The target, RNA polymerase subunit sigma-24 from Spirochaetota: MKDFKRFTDEELVQLYRNGSDQAFTELYVRYERKLKRLIFYYIPNTDEADDVFHDTVMRVFRHIDTFNVKRSFSSWIYQIAVNCSKNYIGRHRRESRLLDEERYRLSGEYHQSLSPEDICISNNDLEEFNRAIEQLKERFRIVFVLRHDHKLKYAEIAGVLKCSERTVKWRMEKALEKIAQYLSEKGII

The starting design, a 64-residue minibinder: MSEEEEFEVFDLEMLLLVIEYLIRQIRRSSGGEPDEETRKKIEKLEKKAEEVKEQLRRIEAENR

Computed backbone of the complex, before any changes:
Amino acid sequence: MKDFKRFTDEELVQLYRNGSDQAFTELYVRYERKLKRLIFYYIPNTDEADDVFHDTVMRVFRHIDTFNVKRSFSSWIYQIAVNCSKNYIGRHRRESRLLDEERYRLSGEYHQSLSPEDICISNNDLEEFNRAIEQLKERFRIVFVLRHDHKLKYAEIAGVLKCSERTVKWRMEKALEKIAQYLSEKGII
Amino acid sequence: MSEEEEFEVFDLEMLLLVIEYLIRQIRRSSGGEPDEETRKKIEKLEKKAEEVKEQLRRIEAENR
Repeated sequence: MKDFKRFTDEELVQLYRNGSDQAFTELYVRYERKLKRLIFYYIPNTDEADDVFHDTVMRVFRHIDTFNVKRSFSSWIYQIAVNCSKNYIGRHRRESRLLDEERYRLSGEYHQSLSPEDICISNNDLEEFNRAIEQLKERFRIVFVLRHDHKLKYAEIAGVLKCSERTVKWRMEKALEKIAQYLSEKGII
Repeated sequence: MSEEEEFEVFDLEMLLLVIEYLIRQIRRSSGGEPDEETRKKIEKLEKKAEEVKEQLRRIEAENR
């Protein structure tokens, strides 16, 4: 059973349901970093993000037997992560105002790991790009991240965020517009 | 690929998306035949997009 990497996510779910614990381990390896990155975008505090990540994984494990394998597993797991993150923020709203200030600072540091020797694009350019993303309102930022980082189709994003596909497309346009405006004002593009 | 390289790739891919979006918007607003100033702006953005693509290819080659 060393060939689990060649199966689709949905095939791995079926293998897990049929008794293969290694199939779940492969799903975990595929999504661990992606889920942590998504959750950190909502909750830029390592200890809190780790707690929400653990809750996300536990919910996936508890509910994977009810997942409809004719649908996208990635959409489903990201929906759980988004819901867990929003529930966490909602429970800590007063403290979240203080965490928003800290979250802003930590998000900037999290994205600043580029090497100068690689560059046609400077480290300052990518720092400003990350600042542009951080300045987006949550509803625009999450659409951009889900589309680009997680390759979700607009219909899948609509399902994750529980809004219309038309709303997703509009929010994507707004995200791109605001990022492009910021970068143009900084002289980067 | 290391975690730092994954974030660099992520950032470069998102920057490329923004550049391509801006090129499309400028072309749409030009109605099909841009003046010389607009054409130079598009060419500068296309050069920037190609620089981003080249950096992505370099990272991928280094992680063979």

The site centred on a hydrophobic surface formed by target residues F129, F144, L176, I179, A180 and I189, bordered by charged side chains such as R33, R37 and D125. The binder laid its first helix across this surface, while its second helix met the target loop carrying C120 and I121. All structures and shifts in binding described here were computed, and none was measured. Each step altered the best design so far, called the reference.

## Step 1: Positions 15 and 21

L15→F/Y21→W improved predicted binding, and the variant became the reference. In the first helix, L15 had rested against target F129; phenylalanine also reached D125, L183, I188 and I189. W21 kept the tyrosine's contacts with target L176 and E177 and added E173. Both larger side chains plausibly covered more of the site, though their contributions were not separated.

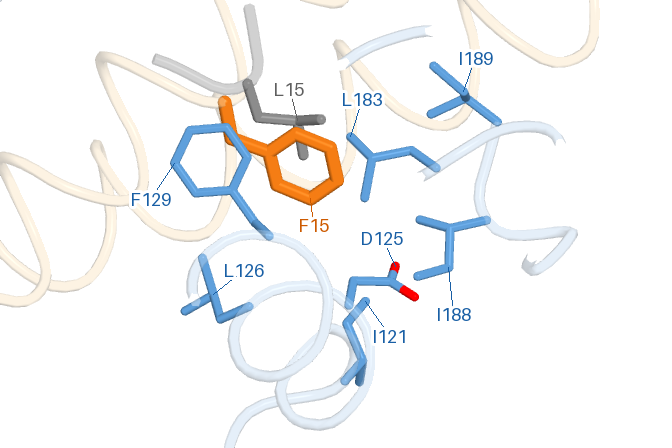
L15→F beside target F129, L183, I188 and I189, with the old side chain gray, the new one orange and target residues blue. In every panel, a dashed line is a polar contact in that particular model; only those that persist from model to model count as bonds in the text.

## Step 2: Positions 18 and 22

V18→Q/L22→F gave a much poorer predicted binder. V18 had sat against target F144, I179 and A180, and L22 against A180 and I189. The variant could not be placed reliably, so its contacts were unknown. A polar amide in the valine's nonpolar pocket was a likely liability, as was extra bulk one turn away.

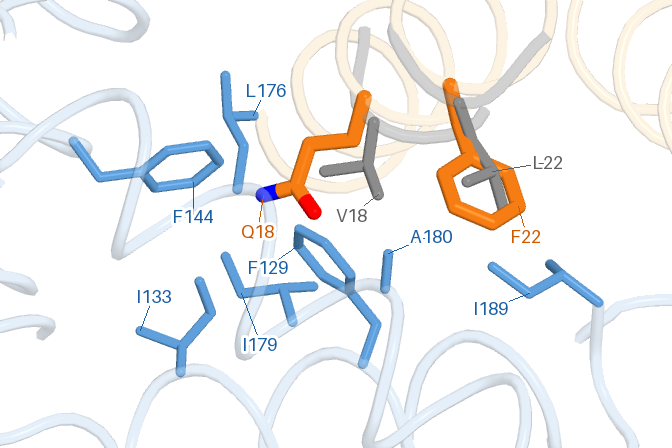
V18→Q/L22→F laid onto the reference pose, near target F144, I179, A180 and I189.

## Step 3: Positions 44 and 48

With K44→Y/K48→F in the second helix, predicted binding was reduced. K44 had only grazed the target, whereas tyrosine hydrogen-bonded to the backbone of target I188 and leaned on I189. F48 met target I121, I188 and I189 but gave up the salt bridge to D125. The added packing apparently did not repay the lost charges.

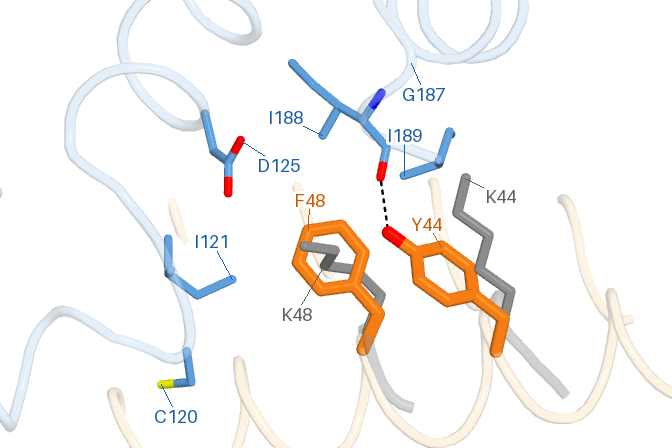
K44→Y/K48→F with target I121, D125, I188 and I189.

## Step 4: Positions 6, 8 and 15

E6→D/E8→P/F15→H sharply reduced predicted binding and left no dependable model of the complex. E6 had paired with target R33, E8 had brushed L126, and F15 had occupied the patch around F129 and L183. A shorter acid, a helix-breaking proline and a more polar ring could each have done harm.

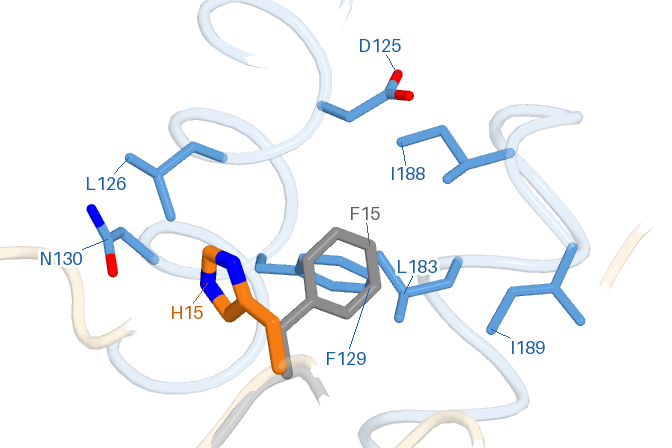
F15→H among target D125, F129, L183 and I189.

## Step 5: Positions 7 and 18

The F7→W/V18→I variant was a poorer predicted binder. Residue 7 stayed on target R37 and exchanged target F40 for Y41 and Y110. I18 retained the valine's partners and added target F129, while binder L22 lost touch with A180. Crowding at position 18 was one possible reading, but the tryptophan could equally have been responsible.

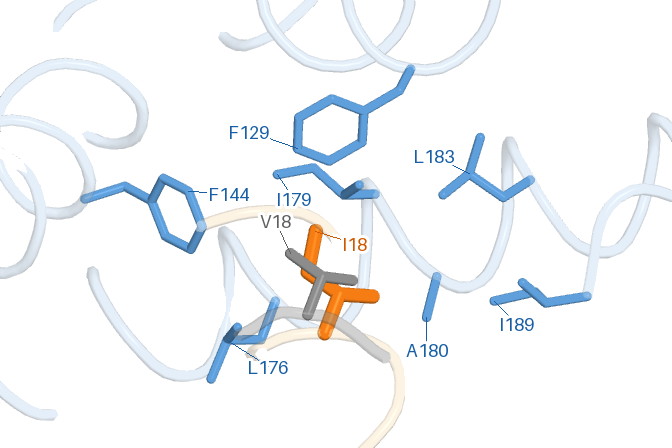
V18→I with target F129, F144, I179 and A180.

## Step 6: Positions 7 and 21

F7→D/W21→Y reduced predicted binding, and the variant's placement was uncertain. Aspartate removed the ring that had lain on target R37 and F40, while tyrosine undid the earlier enlargement facing E173, L176 and E177. Any attraction between the new acid and target R37 seemed insufficient to replace the lost aromatic surface.

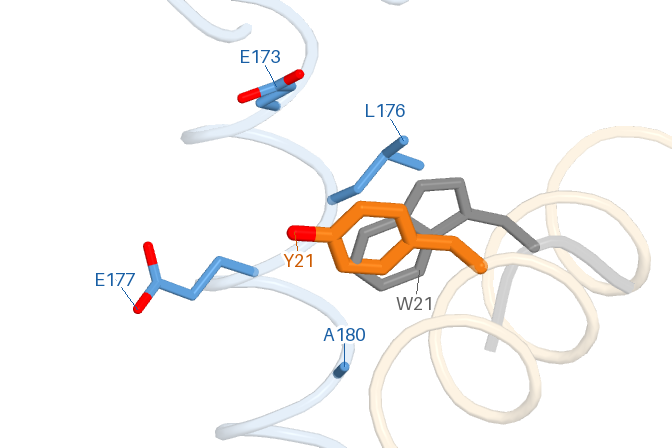
W21→Y facing target E173, L176, E177 and A180.

## Step 7: Positions 4 and 14

After E4→N/M14→V, predicted binding was reduced, with no trustworthy pose to inspect. E4 had made no lasting contact, but M14 had extended among target Y41, F129, F144 and H148. A short, branched valine probably could not span that space as the flexible methionine had.

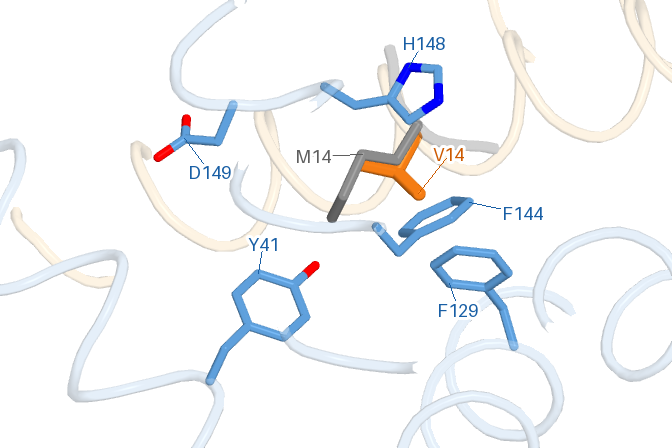
M14→V among target Y41, F129, F144 and H148.

## Step 8: Positions 8, 11 and 55

E8→L/D11→K/Q55→H produced a better predicted binder, and all three changes were carried forward. L8 settled against target L126, which glutamate had scarcely reached. K11 gave up the aspartate's hydrogen bonds to target Y41 and N130, and H55 stayed on C120 as glutamine had. Binder E6 also gained a salt bridge to target R37. The leucine pairing offered a plausible explanation, although it was not tested alone.

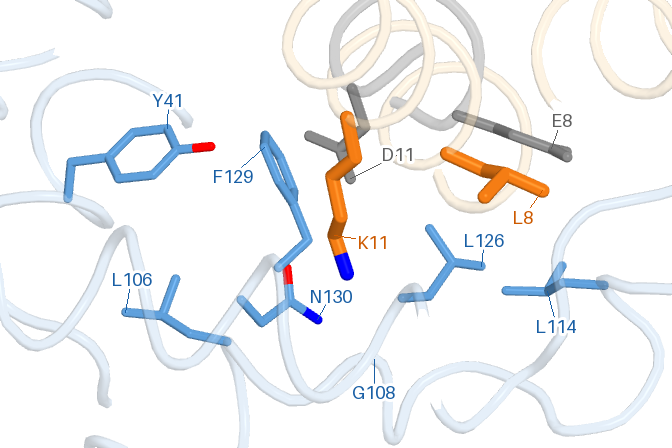
E8→L/D11→K near target Y41, L126, F129 and N130.

## Step 9: Positions 6, 8 and 58

E6→N/L8→Y/R58→D greatly reduced predicted binding. N6 still touched target R33 but could not keep the salt bridges to R33 and R37. Y8 remained on target L126. In the second helix, D58 lost the arginine's hold on target I119 and C120, and binder E54 and H55 also left that loop. Losses on both helices probably added together.

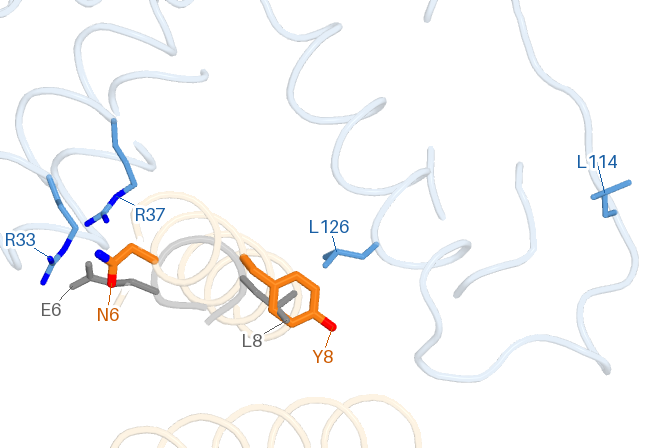
E6→N/L8→Y with target R33, R37 and L126.

## Step 10: Positions 1 and 48

M1→Y/K48→V made a far poorer predicted binder. Residue 1 only skimmed target R33 in either form. Valine at 48 lost both the salt bridge to target D125 and the contact with I188, and binder L8 parted from L126. These losses pointed to the missing lysine as the likelier cause.

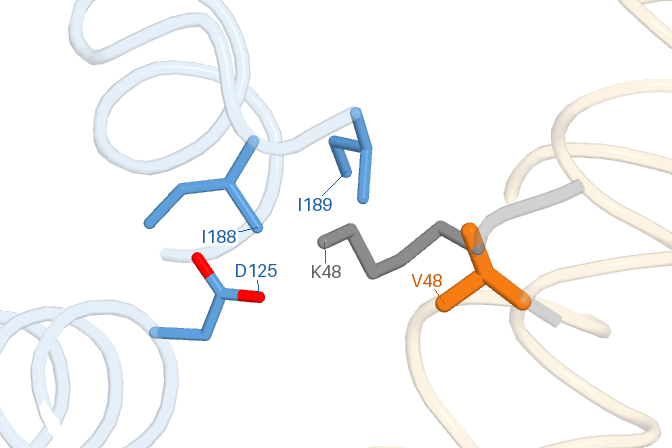
K48→V beside target D125, I188 and I189.

## Step 11: Positions 3 and 15

For E3→Y/F15→Y, predicted binding was reduced. E3 had hardly engaged target R33, while Y3 lay on target K36, F40 and T46. Y15 stayed against target F129 and L183, traded I121 for I189, and hydrogen-bonded to D125. The new contacts did not explain the decline, though burying a hydroxyl may have cost more than its bond returned.

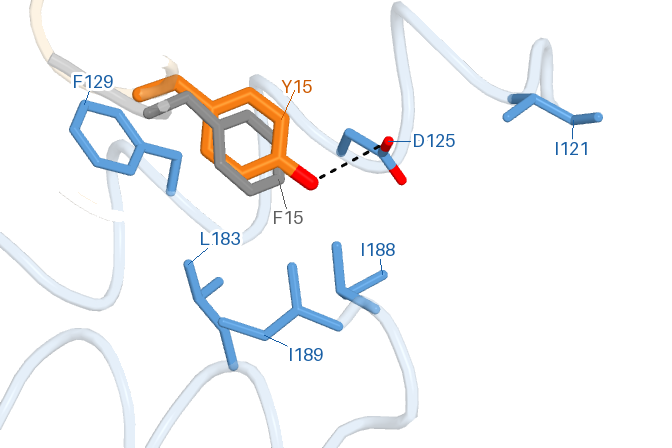
F15→Y with target I121, D125, F129, L183 and I189.

## Step 12: Positions 18 and 54

V18→L/E54→P left predicted binding much reduced. L18 kept target I179 but shifted from F144 and A180 to F129 and L176, and binder W21 lost a hydrogen bond to E173. P54 no longer touched target I119. Either a mismatched shape in the pocket or a proline distorting the second helix could have accounted for the result.

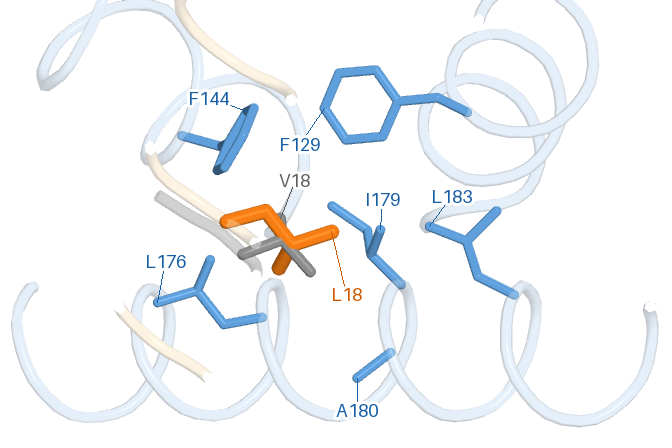
V18→L among target F129, F144, L176, I179 and A180.

## Step 13: Positions 17 and 22

With L17→K/L22→D, predicted binding was essentially unchanged, and the reference stood. Residue 17 moved from target F144 and L176 to H148, while D22 stayed beside A180. Elsewhere, binder R58 gained a salt bridge to target D118, and K44 a hydrogen bond to the backbone of G187. Both positions seemed exposed enough to accept charge, although gains may have masked losses.

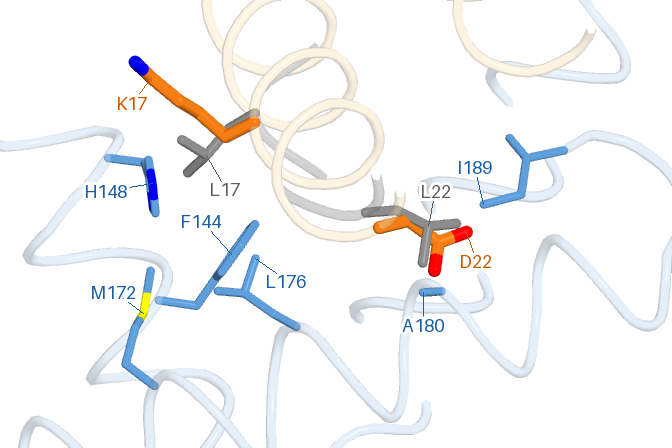
L17→K/L22→D near target F144, H148, L176 and A180.

## Step 14: Positions 4 and 48

E4→L/K48→R yielded a poorer predicted binder. Residue 4 exchanged target Y110 for L106. R48 preserved the salt bridge to target D125 and hydrogen-bonded to the backbone of I188, while binder F15 lost contact with D125. The contacts gave no clear cause, but keeping a positive charge at 48 was not enough in this combination.

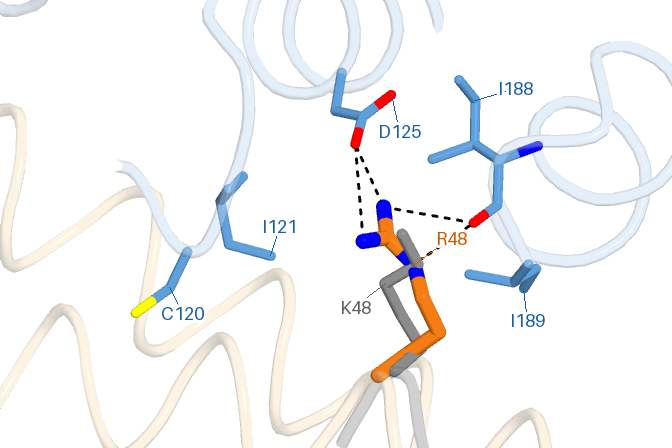
K48→R with target D125, I188 and I189.

## Step 15: Positions 10 and 17

F10→I/L17→K improved predicted binding and supplied the new reference. F10 had lain among target Y41, V145, H148 and D149; the smaller isoleucine touched target R37 and D149. K17 again left target F144 and L176 for H148. Removing the ring may have let lysine sit better there, but L17→K had appeared only alongside other changes, so neither could take sole credit.

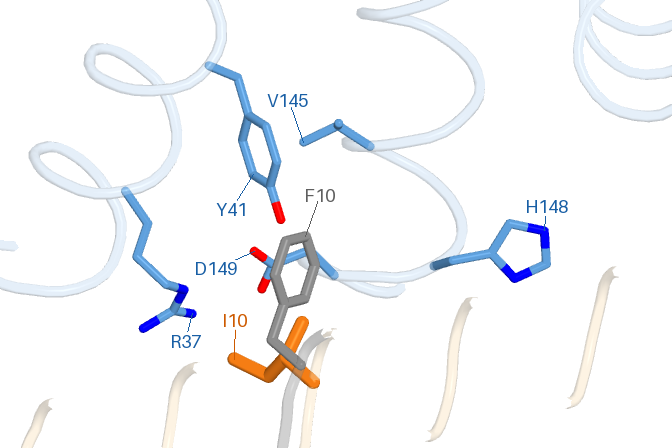
F10→I among target R37, Y41, V145, H148 and D149.

## Step 16: Positions 11 and 44

K11→Q/K44→A made no appreciable difference to predicted binding and was not retained. Q11 formed a hydrogen bond to target N130, which lysine had only brushed, and A44 dropped marginal contacts with G187 and I189. Neither lysine appeared to bear much of the interface.

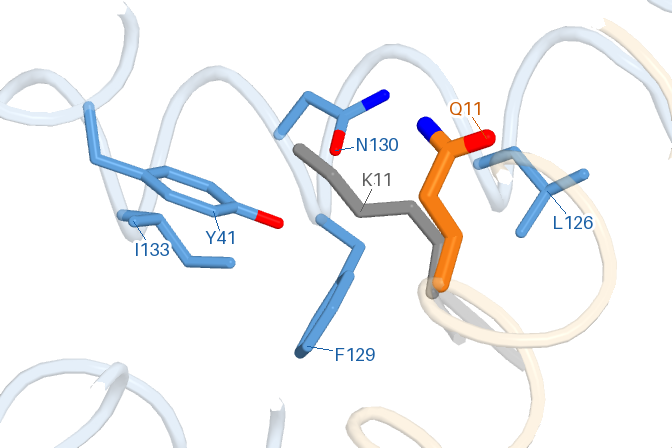
K11→Q beside target Y41, F129 and N130.

## Step 17: Positions 6, 10 and 54

The E6→Y/I10→D/E54→M variant was a much poorer predicted binder. Y6 rested on target R33 without the glutamate's salt bridges to R33 and R37. D10 still touched target R37 but brought its negative charge close to D149. M54 made only glancing contact with target C120, where glutamate had made none. Lost attraction and new repulsion were the probable causes.

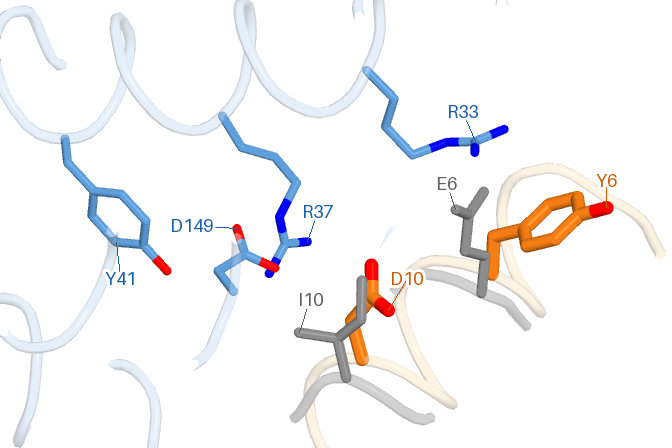
E6→Y/I10→D with target R33, R37, Y41 and D149.

## Step 18: Positions 14 and 18

M14→F/V18→D strongly reduced predicted binding, and no reliable complex emerged. M14 had fitted against target F129, F144 and H148, and V18 against F144, I179 and A180. Burying a carboxylate in that pocket would be costly, and a rigid ring may have failed to follow the methionine's path.

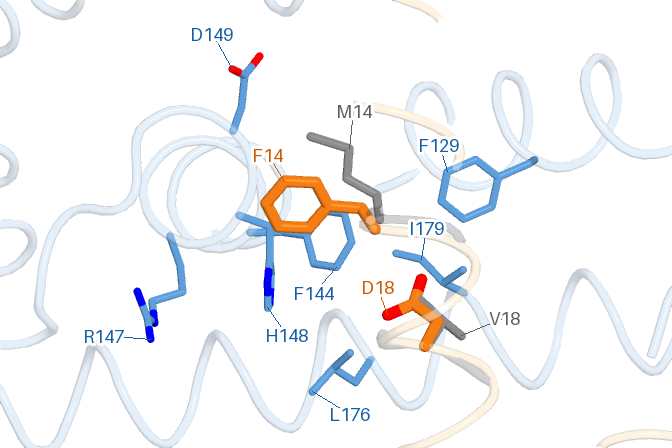
M14→F/V18→D laid onto the reference pose, near target F129, F144, H148 and I179.

## The resulting design

The best design overall came from step 15: MSEEEEFLVIKLEMFLKVIEWLIRQIRRSSGGEPDEETRKKIEKLEKKAEEVKEHLRRIEAENR

It carried E8→L/F10→I/D11→K/L15→F/L17→K/Y21→W/Q55→H and was a far better predicted binder than the start, with a confidently modelled interface.

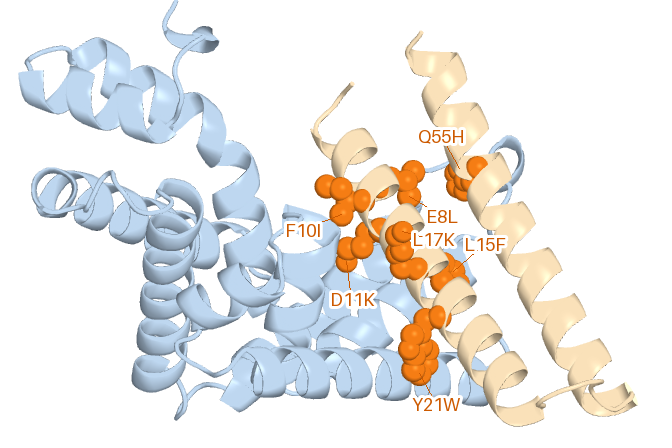
The whole final complex, with the target pale blue, the binder pale orange and side chains that differ from the start as orange spheres.

## What the target preferred

Because changes always came in groups, the preferences at single positions remained inferences. The predictions favored a closely fitted nonpolar face on the binder's first helix: flexible M14 among target F129, F144 and H148; aromatic F15 against F129 and L183; small V18 against F144, I179 and A180; and broad W21 over L176 and E177.

Around that core, they favored binder F7 on target R37 and Y41, L8 on target L126, and a compact, uncharged I10 near target D149. Complementary charges flanked it, with binder E6 facing target R33 and R37, K48 facing D125, and R58 facing D118. Binder positions 11, 17, 22 and 44 appeared more permissive.

The predictions disfavored variants with polar or larger residues at 18, more polar rings at 15, replacements for M14, E6 or K48, an acid at 7 or 10, or proline within either helix. Added bulk and extra hydrogen bonds did not reliably improve predicted binding, which appeared to depend more on matching shape and charge.